A tyrosine on a β-strand, flanked by two isoleucines and with acidic residues nearby, marks this site on the target, a bacterial DUF6305 domain-containing protein. The binder is a 114-residue nanobody, numbered sequentially rather than by an antibody scheme. Every structure here, and every gain, loss or tie, is computed rather than measured.

Target: MSITAMVNEFTAEQPFLITPAGQNPDAMMVKILAQKAGLNFTYDKFAMPDTLKNHKTLVLVAGGSSKGLGAANIDKDKELERINSLIAAAKKDSIKIITMHIGGKKRRGKLSDPFNRISAENASYLIVLKDGDEDGYFAEVAKQKKIALIYIEKIMEAGDILKTVFINQTK

Starting nanobody: QVQLVESGGGLVQAEGSLRLSCLVSGDLFINSPLGWYRQAPGKQREFVARIILESITYYADSVRGRFTISKDNSKKTLYLQMGSLQPEDTAVYYCRLESPPDYWGQGTQVTVSS

Structure prediction before any mutation:
């Protein structure tokens, strides 16, 4: 550890941007949890790099929804492009990425996992409902990328984690 | 590689107190969930307490109000303060770092006599 300063507990700065990666409705639940915690954020299903400007943190809620993609009139490949563009912008501006997978088994599989992969592999921090990781996919990503993964049993627990991560910062 | 070393176990009388420590070498201590588990003879290992980000704590019902989990990030040490100890608390206590994969210590024996 040559010049490394003391490693601090993971924190993230407000305001943050919440967007679904795959047009899932789980992102609305994350919005509700952030509202209940009194946090400063923007929720935008169609966020683009310009939307990320003036935000300090990107929250990706991963999981594909064919109904959600249909309602948004966007196909899987276009949605992947949107998320990749946000990730690239976040990395360029050193914006931390928190990836949440809270849809459980329903948000795994052929439609969902491409979104899960790009979101998890580029995260600074993972919050995962354990029911969605019975095969250990997110655990393996966390191991390979050396990032913290927090399993939760109930979606409400994610609210406590978000509150702690964002409230300990100075504005 | 991550190593976890428990200490502070021993023999204590019922209603007594004991503080366990778990020193963690390596990465991920700060940001990974940490916990204490215990295993009594002939029983399965059971959850005792869990801490996330210094302030989010969970306890088994059997220890709530009697045990306190905490950590010191500068010392990379996890603690379990055990009060109002009863013979039923007799077990080997293990610390755990929840970083896929999980890391476990070798355990420290706690024996509570009546």
């Amino acid at each position: 550890m040559s010049i490394t300063a003391m490693v601090n507990e993971f924190t993230a700065e407000q305001p943050f941007l919440i967007t679904p990666a795959g047009q899932n409705p789980d992102a609305m639940m994350v919005k509700i949890l952030a509202q209940k915690a009194g946090l400063n954020f923007t929720y935008d299903k169609f966020a683009m790099p310009d939307t990320l400007k003036n935000h300090k943190t990107l929250v990706l809620v991963a999981g594909g929804s064919s109904k959600g993609l249909g309602a948004a009139n966007i196909d899987k490949d276009k949605e992947l492009e949107r998320i990749n563009s946000l990730i690239a912008a976040a990395k360029k501006d050193s914006i931390k990425i928190i990836t949440m997978h809270i849809g459980g088994k329903k948000r795994r599989g052929k439609l969902s996992d491409p979104f899960n992969r790009i979101s998890a592999e580029n995260a600074s921090y993972l919050i995962v409902l354990k029911d969605g990781d019975e095969d250990g996919y997110f655990a393996e990503v966390a191991k390979q990328k050396k990032i913290a993964l927090i399993y939760i049993e109930k979606i409400m627990e994610a609210g406590d984690i978000l509150k702690t991560v964002f409230i300990n910062q100075t504005k | 590689q991550v190593q976890l070393v428990e200490s502070g176990g021993g023999l204590v009388q019922a209603e007594g107190s004991l503080r366990l420590s778990c020193l963690v070498s390596g990465d991920l201590f700060i940001n990974s969930p940490l916990g204490w588990y215990r295993q009594a003879p002939g029983k399965q290992r059971e959850f005792v307490a869990r801490i996330i980000l210094e302030s989010i704590t969970y306890y088994a019902d059997s220890v709530r109000g009697r045990f306190t989990i905490s950590k010191d990030n500068s010392k990379k040490t996890l603690y379990l303060q055990m009060g109002s100890l009863q013979p039923e608390d007799t077990a080997v206590y293990y610390c755990r770092l929840e970083s896929p994969p999980d890391y476990w210590g070798q355990g420290t024996q706690v024996t509570v006599s009546s």

At the start, the binder's P33 and I52 rest on target I150, and its R50 hydrogen-bonds to the backbone of that tyrosine, Y151. In CDR1, I30 and N31 meet target E9 and F10. In CDR2, L53 and I56 lie against the target helix carrying D160, I161 and T164. In CDR3, P100 and P101 touch target A139 and K143.

With L28V+P100Y, the predicted affinity of the binder for the target rises sharply. Position 28 in CDR1 has no steady contact either way. Where the proline met only target A139, Y100 spreads over D135, G136, A139 and Y151 and hydrogen-bonds to the D135 backbone. The pose shifts, bringing binder I52 to target E157 and binder E98 to target E153. The larger ring is the likelier cause, though the mutations are not separated. This mutant becomes the working design.

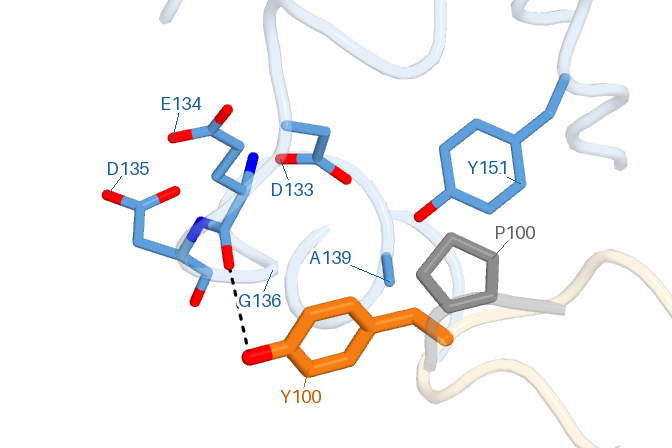
P100Y with the old binder laid onto the new pose, the old side chain gray, the new one orange, and target residues including D135, A139 and Y151 blue. Dashes in these pictures mark polar contacts in a single prediction; the text goes by what most predictions agree on, which may be fewer bonds.

The I52Y+L53V mutant's engagement with the target likely fades badly. In the working design, these CDR2 residues cover target E157 and I161 (from I52) and I150 and T164 (from L53). The mutant cannot be placed reliably, perhaps because enlarging one side chain and shortening its neighbor spoils a close hydrophobic fit.

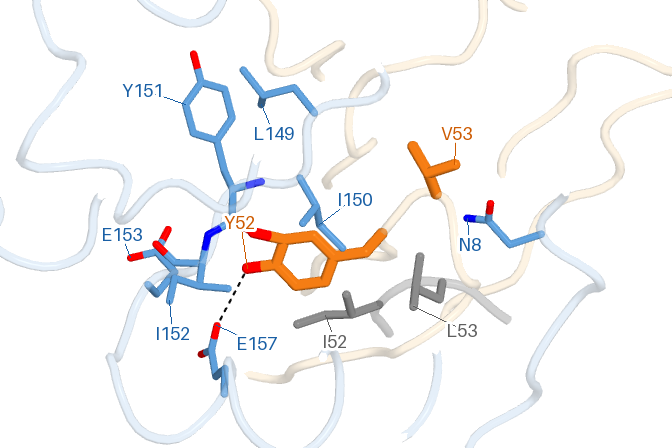
I52Y+L53V near target I150, Y151 and E157.

The E54Y+Y58Q mutant is predicted to bind far less strongly than the working design. In CDR2, E54 has no steady partner, but Y58 leans on target E157 and hydrogen-bonds to D160. Glutamine may be a poor substitute for that ring, though there is no dependable pose to check.

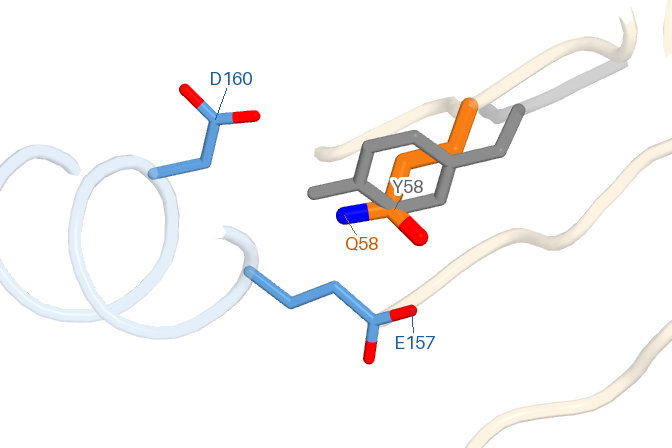
Y58Q beside target E157 and D160.

With I30V+Y100K, the computed affinity falls. Binder position 30 trades a faint touch on target V7 for contact with M6. K100 reaches target E134 and Y151 but gives up D135, G136, A139 and the backbone hydrogen bond. A positive charge near this acidic loop apparently does not make up for what the pair loses.

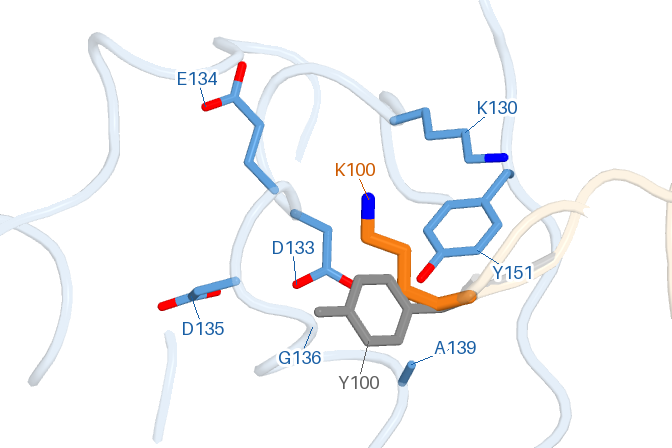
Y100K with target E134, D135, A139 and Y151.

The S32G+E98P mutant's hold on the target is expected to weaken greatly. S32 in CDR1 has no steady contact, while E98 in CDR3 sits against target K130 and the like-charged E153. Proline removes that repulsion, and the backbones of G32 and P98 bond to target N8 and Y151, respectively. However, the pose shifts, separating binder I56 from target I161, S99 from K130, and Y100 from D135. Glycine and proline both change backbone preferences, so altered loop shapes may be responsible.

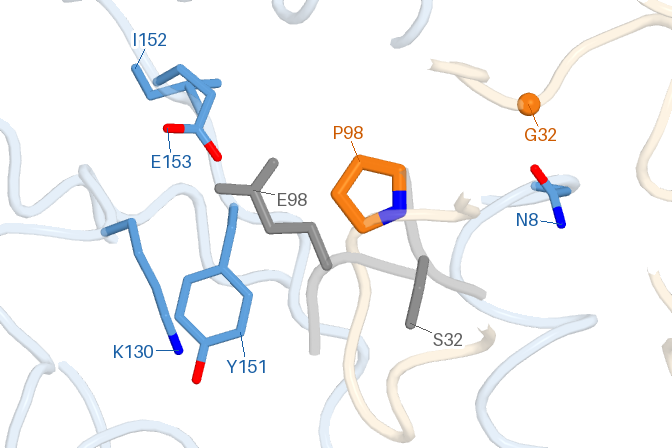
S32G+E98P with target N8, K130, Y151 and E153.

In the model, N31M+S99A seems to bind about as strongly as the working design. Binder N31 only grazes the target, whereas methionine settles against target F10, A148 and I150, with no evident payoff. A99 keeps the bond to target K130, which uses the binder's backbone and needs no hydroxyl. Neither mutation is kept.

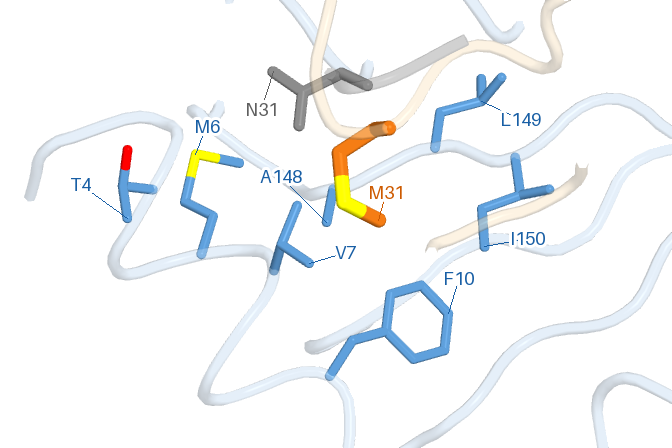
N31M near target F10, A148 and I150.

With E54D+Y58H, predicted affinity drops steeply, and no trustworthy pose emerges. Binder position 54 stays acidic, while histidine offers a smaller ring that may not reproduce the tyrosine's reach to target E157 and D160. Both replacements of Y58 fare poorly, but each comes with a change at 54.

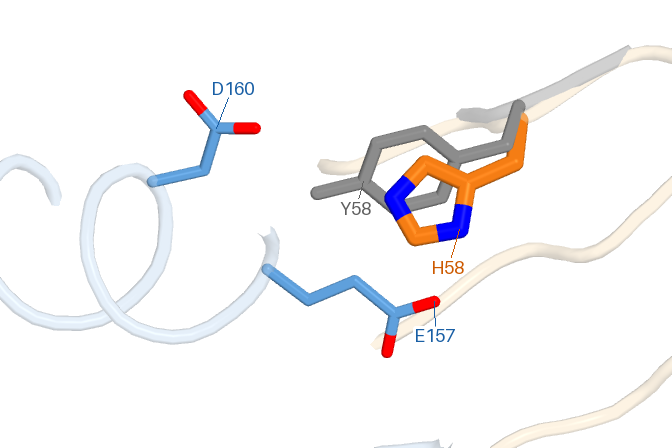
Y58H laid onto the earlier pose, beside target E157 and D160.

The R50K+Y100R mutant's modelled engagement remains steady. K50 in CDR2 keeps the salt bridge to target E157 but loses the arginine's contact with E153. R100 lies against target E134 and Y151 and bonds to the backbone of D133 instead of D135. Binder I30 and N31 also pick up target N8 and T4. Tyrosine and arginine at 100 both bond to this loop's backbone and lysine does not, which could explain their different showings. The working design is unchanged.

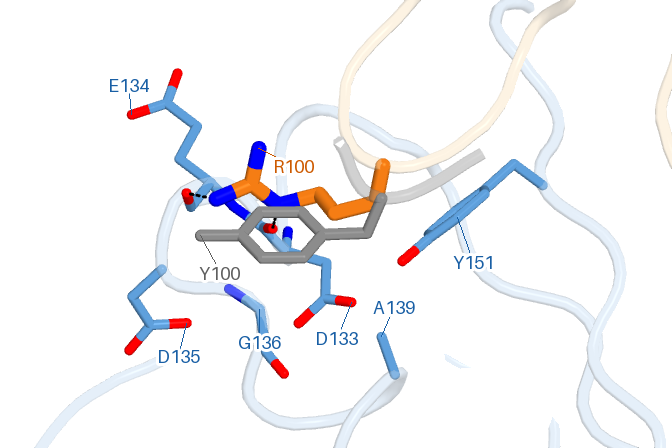
Y100R with target D133, E134 and Y151.

R50G+L53G is expected to bind much more weakly than the working design. Glycines strip away the side chains that pair with target E157 and cover I150 and T164, and they probably loosen CDR2 as well. The mutant finds no convincing position on the target.

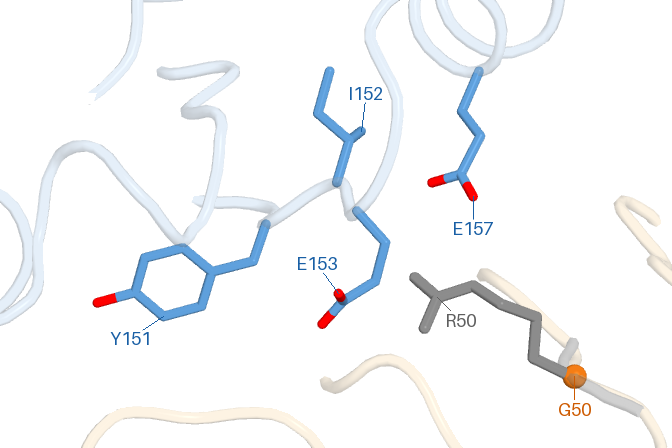
R50G laid onto the earlier pose, near target E153 and E157.

With V28T+E54S, the predicted affinity rises. Binder position 28 still has no steady partner, but S54, unlike the glutamate, hydrogen-bonds to target E9 through both backbone and side chain. The pose shifts so that binder I30 and L53 also meet E9, and binder N31 bonds to target Y125. Plausibly, a small hydroxyl welcomes a carboxylate that glutamate would repel. Both mutations join the working design.

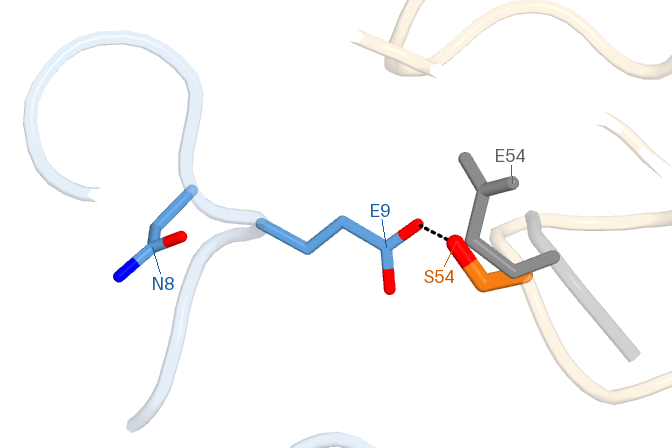
E54S beside target N8 and E9.

The N31P+L53K mutant's engagement is predicted to fade markedly. P31 contacts target I3, T4 and V7 but cannot make the asparagine's bond to Y125. K53 stays on target I150, bonds to T164, and exchanges E9 for V7 and N8. In the shifted pose, binder I30 and S54 also let go of E9, a loss the new contacts apparently cannot repay.

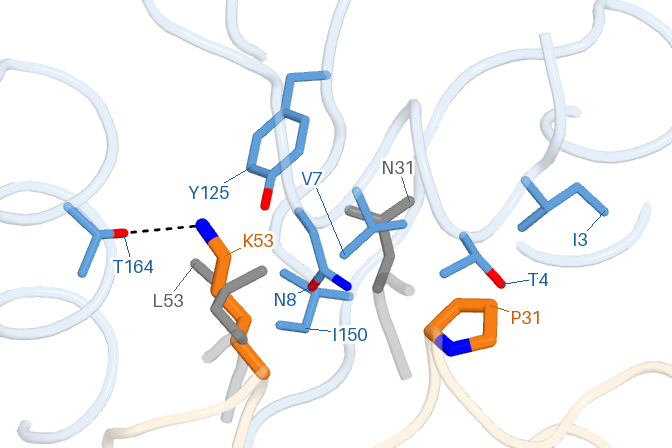
N31P+L53K with target V7, Y125, I150 and T164.

By the calculation, N31W+S99W binds far less strongly than the working design. Binder W31 swaps the bond to target Y125 for contact with A148 and L149. W99 keeps its backbone bond to target K130 and covers A139 and Y151, exactly the residues that binder Y100 now loses. The tryptophan seems to displace its own neighbor.

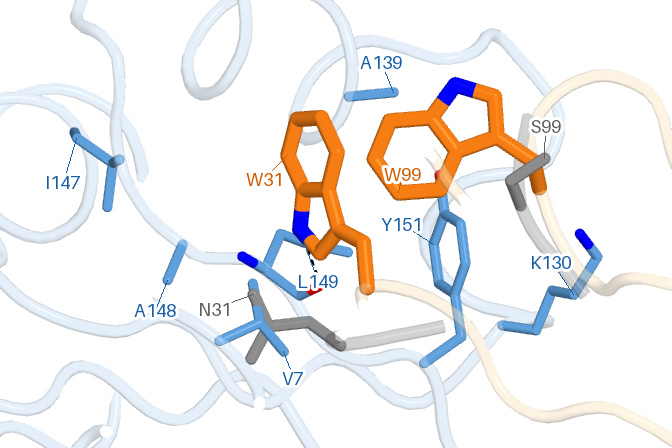
N31W+S99W with target A139, A148, L149 and Y151.

With I30K+I56F, computed affinity falls a long way. Binder I30 lies on target V7 and E9, whereas K30 makes only a backbone bond to N8, with no salt bridge to E9. F56 retains target D160 but loses I161. The binder's N31 bond to Y125 also goes, as do the L53 contact and S54 backbone bond with E9, so the damage appears to spread beyond the mutated positions.

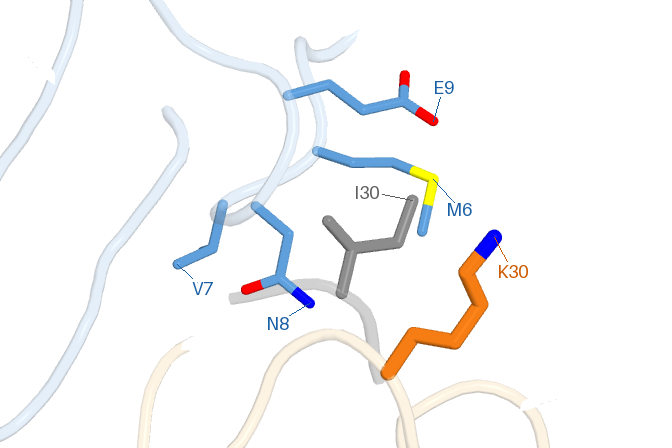
I30K near target V7, N8 and E9.

The P33V+I52L mutant's predicted engagement weakens severely, leaving no reliable pose. Binder P33 sits on target I150 and Y151, and I52 spans I150, E157 and I161. Both replacements are still hydrophobic, which suggests that this patch depends on shape, whether the proline's rigid ring, the isoleucine's branching or both.

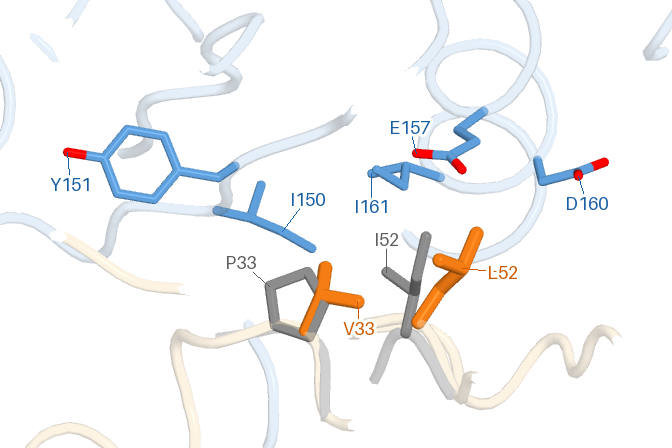
P33V+I52L laid onto the earlier pose, with target I150, Y151, E157 and I161.

S54E+E98G seems, in the model, to bind much less strongly than the working design. Restoring glutamate at 54 replaces the bonds to target E9 with a glancing touch on N8. The pose shifts, and the I30, N31 and L53 contacts that arrived with the binder's serine disappear. G98 escapes the like charge of target E153 but hardly reaches K130 or Y151. This fits a role for S54, although the glycine may carry its own cost.

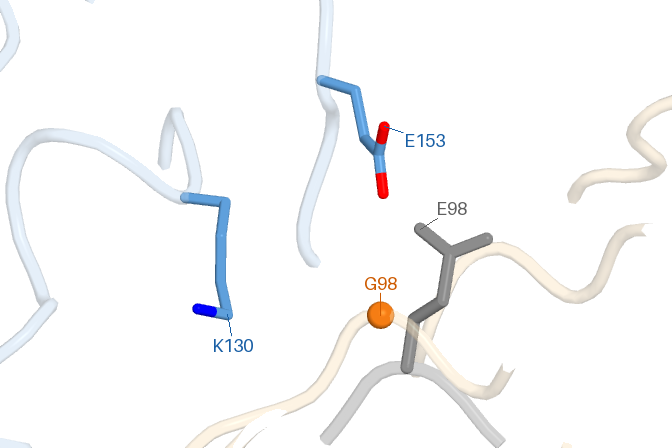
E98G with target K130 and E153.

With S55G+D102Q, the expected affinity drops heavily, and the binder's placement becomes uncertain. S55 in CDR2 only brushes target T164, while D102 in CDR3 forms a salt bridge with target K130. Neutral glutamine cannot keep that charge pair, which is a plausible cause, as is extra flexibility from the glycine.

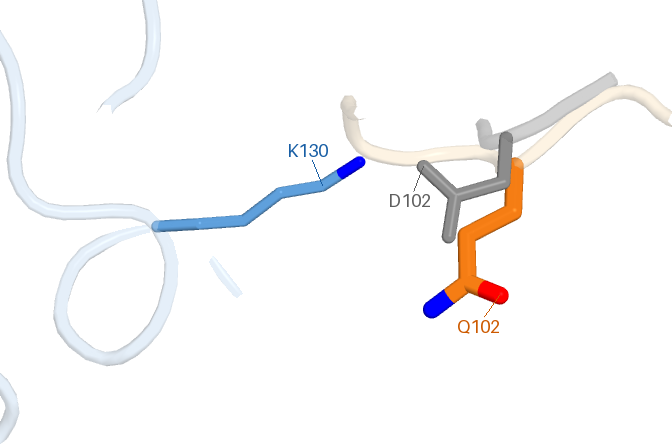
D102Q laid onto the earlier pose, beside target K130.

The best design overall is therefore L28T+E54S+P100Y relative to the start. It is predicted to bind far better than the starting nanobody, and its interface is modelled with confidence.

Final nanobody: QVQLVESGGGLVQAEGSLRLSCLVSGDTFINSPLGWYRQAPGKQREFVARIILSSITYYADSVRGRFTISKDNSKKTLYLQMGSLQPEDTAVYYCRLESYPDYWGQGTQVTVSS

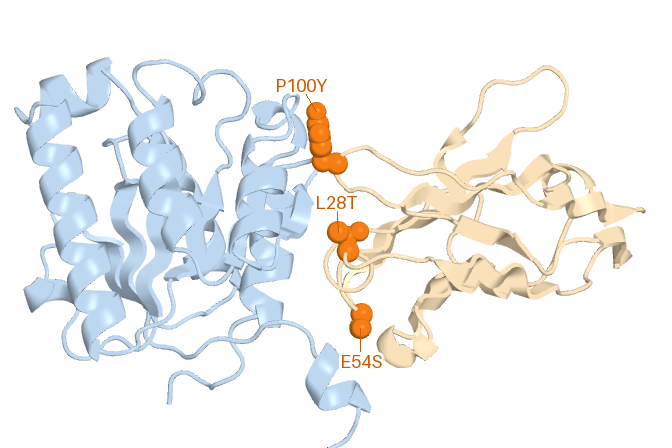
The final complex, with the target pale blue, the binder pale orange and the side chains changed by L28T+E54S+P100Y as orange spheres.

The predictions favor a closely fitted hydrophobic center, with binder P33, I52, L53 and I56 over target I150, Y151, I161 and T164. At binder position 100, they favor a large side chain that both touches target Y151 and bonds to the backbone of the D133–D135 loop: tyrosine, or possibly arginine. At 54, they favor a small hydrogen-bond donor facing target E9, with binder I30 and L53 alongside and framework N73 adding a bond. Around these, the favored designs keep a positive residue at 50 for target E157, tyrosine at 58 for target D160, and aspartate at 102 for target K130.

They disfavor an acid facing target E9, bulk at 99 that competes with Y100, lysine in place of I30 or L53, reshaping of the hydrophobic center, and new glycines or prolines in the binding loops. Since every mutation is tested in a pair, each of these preferences remains an inference.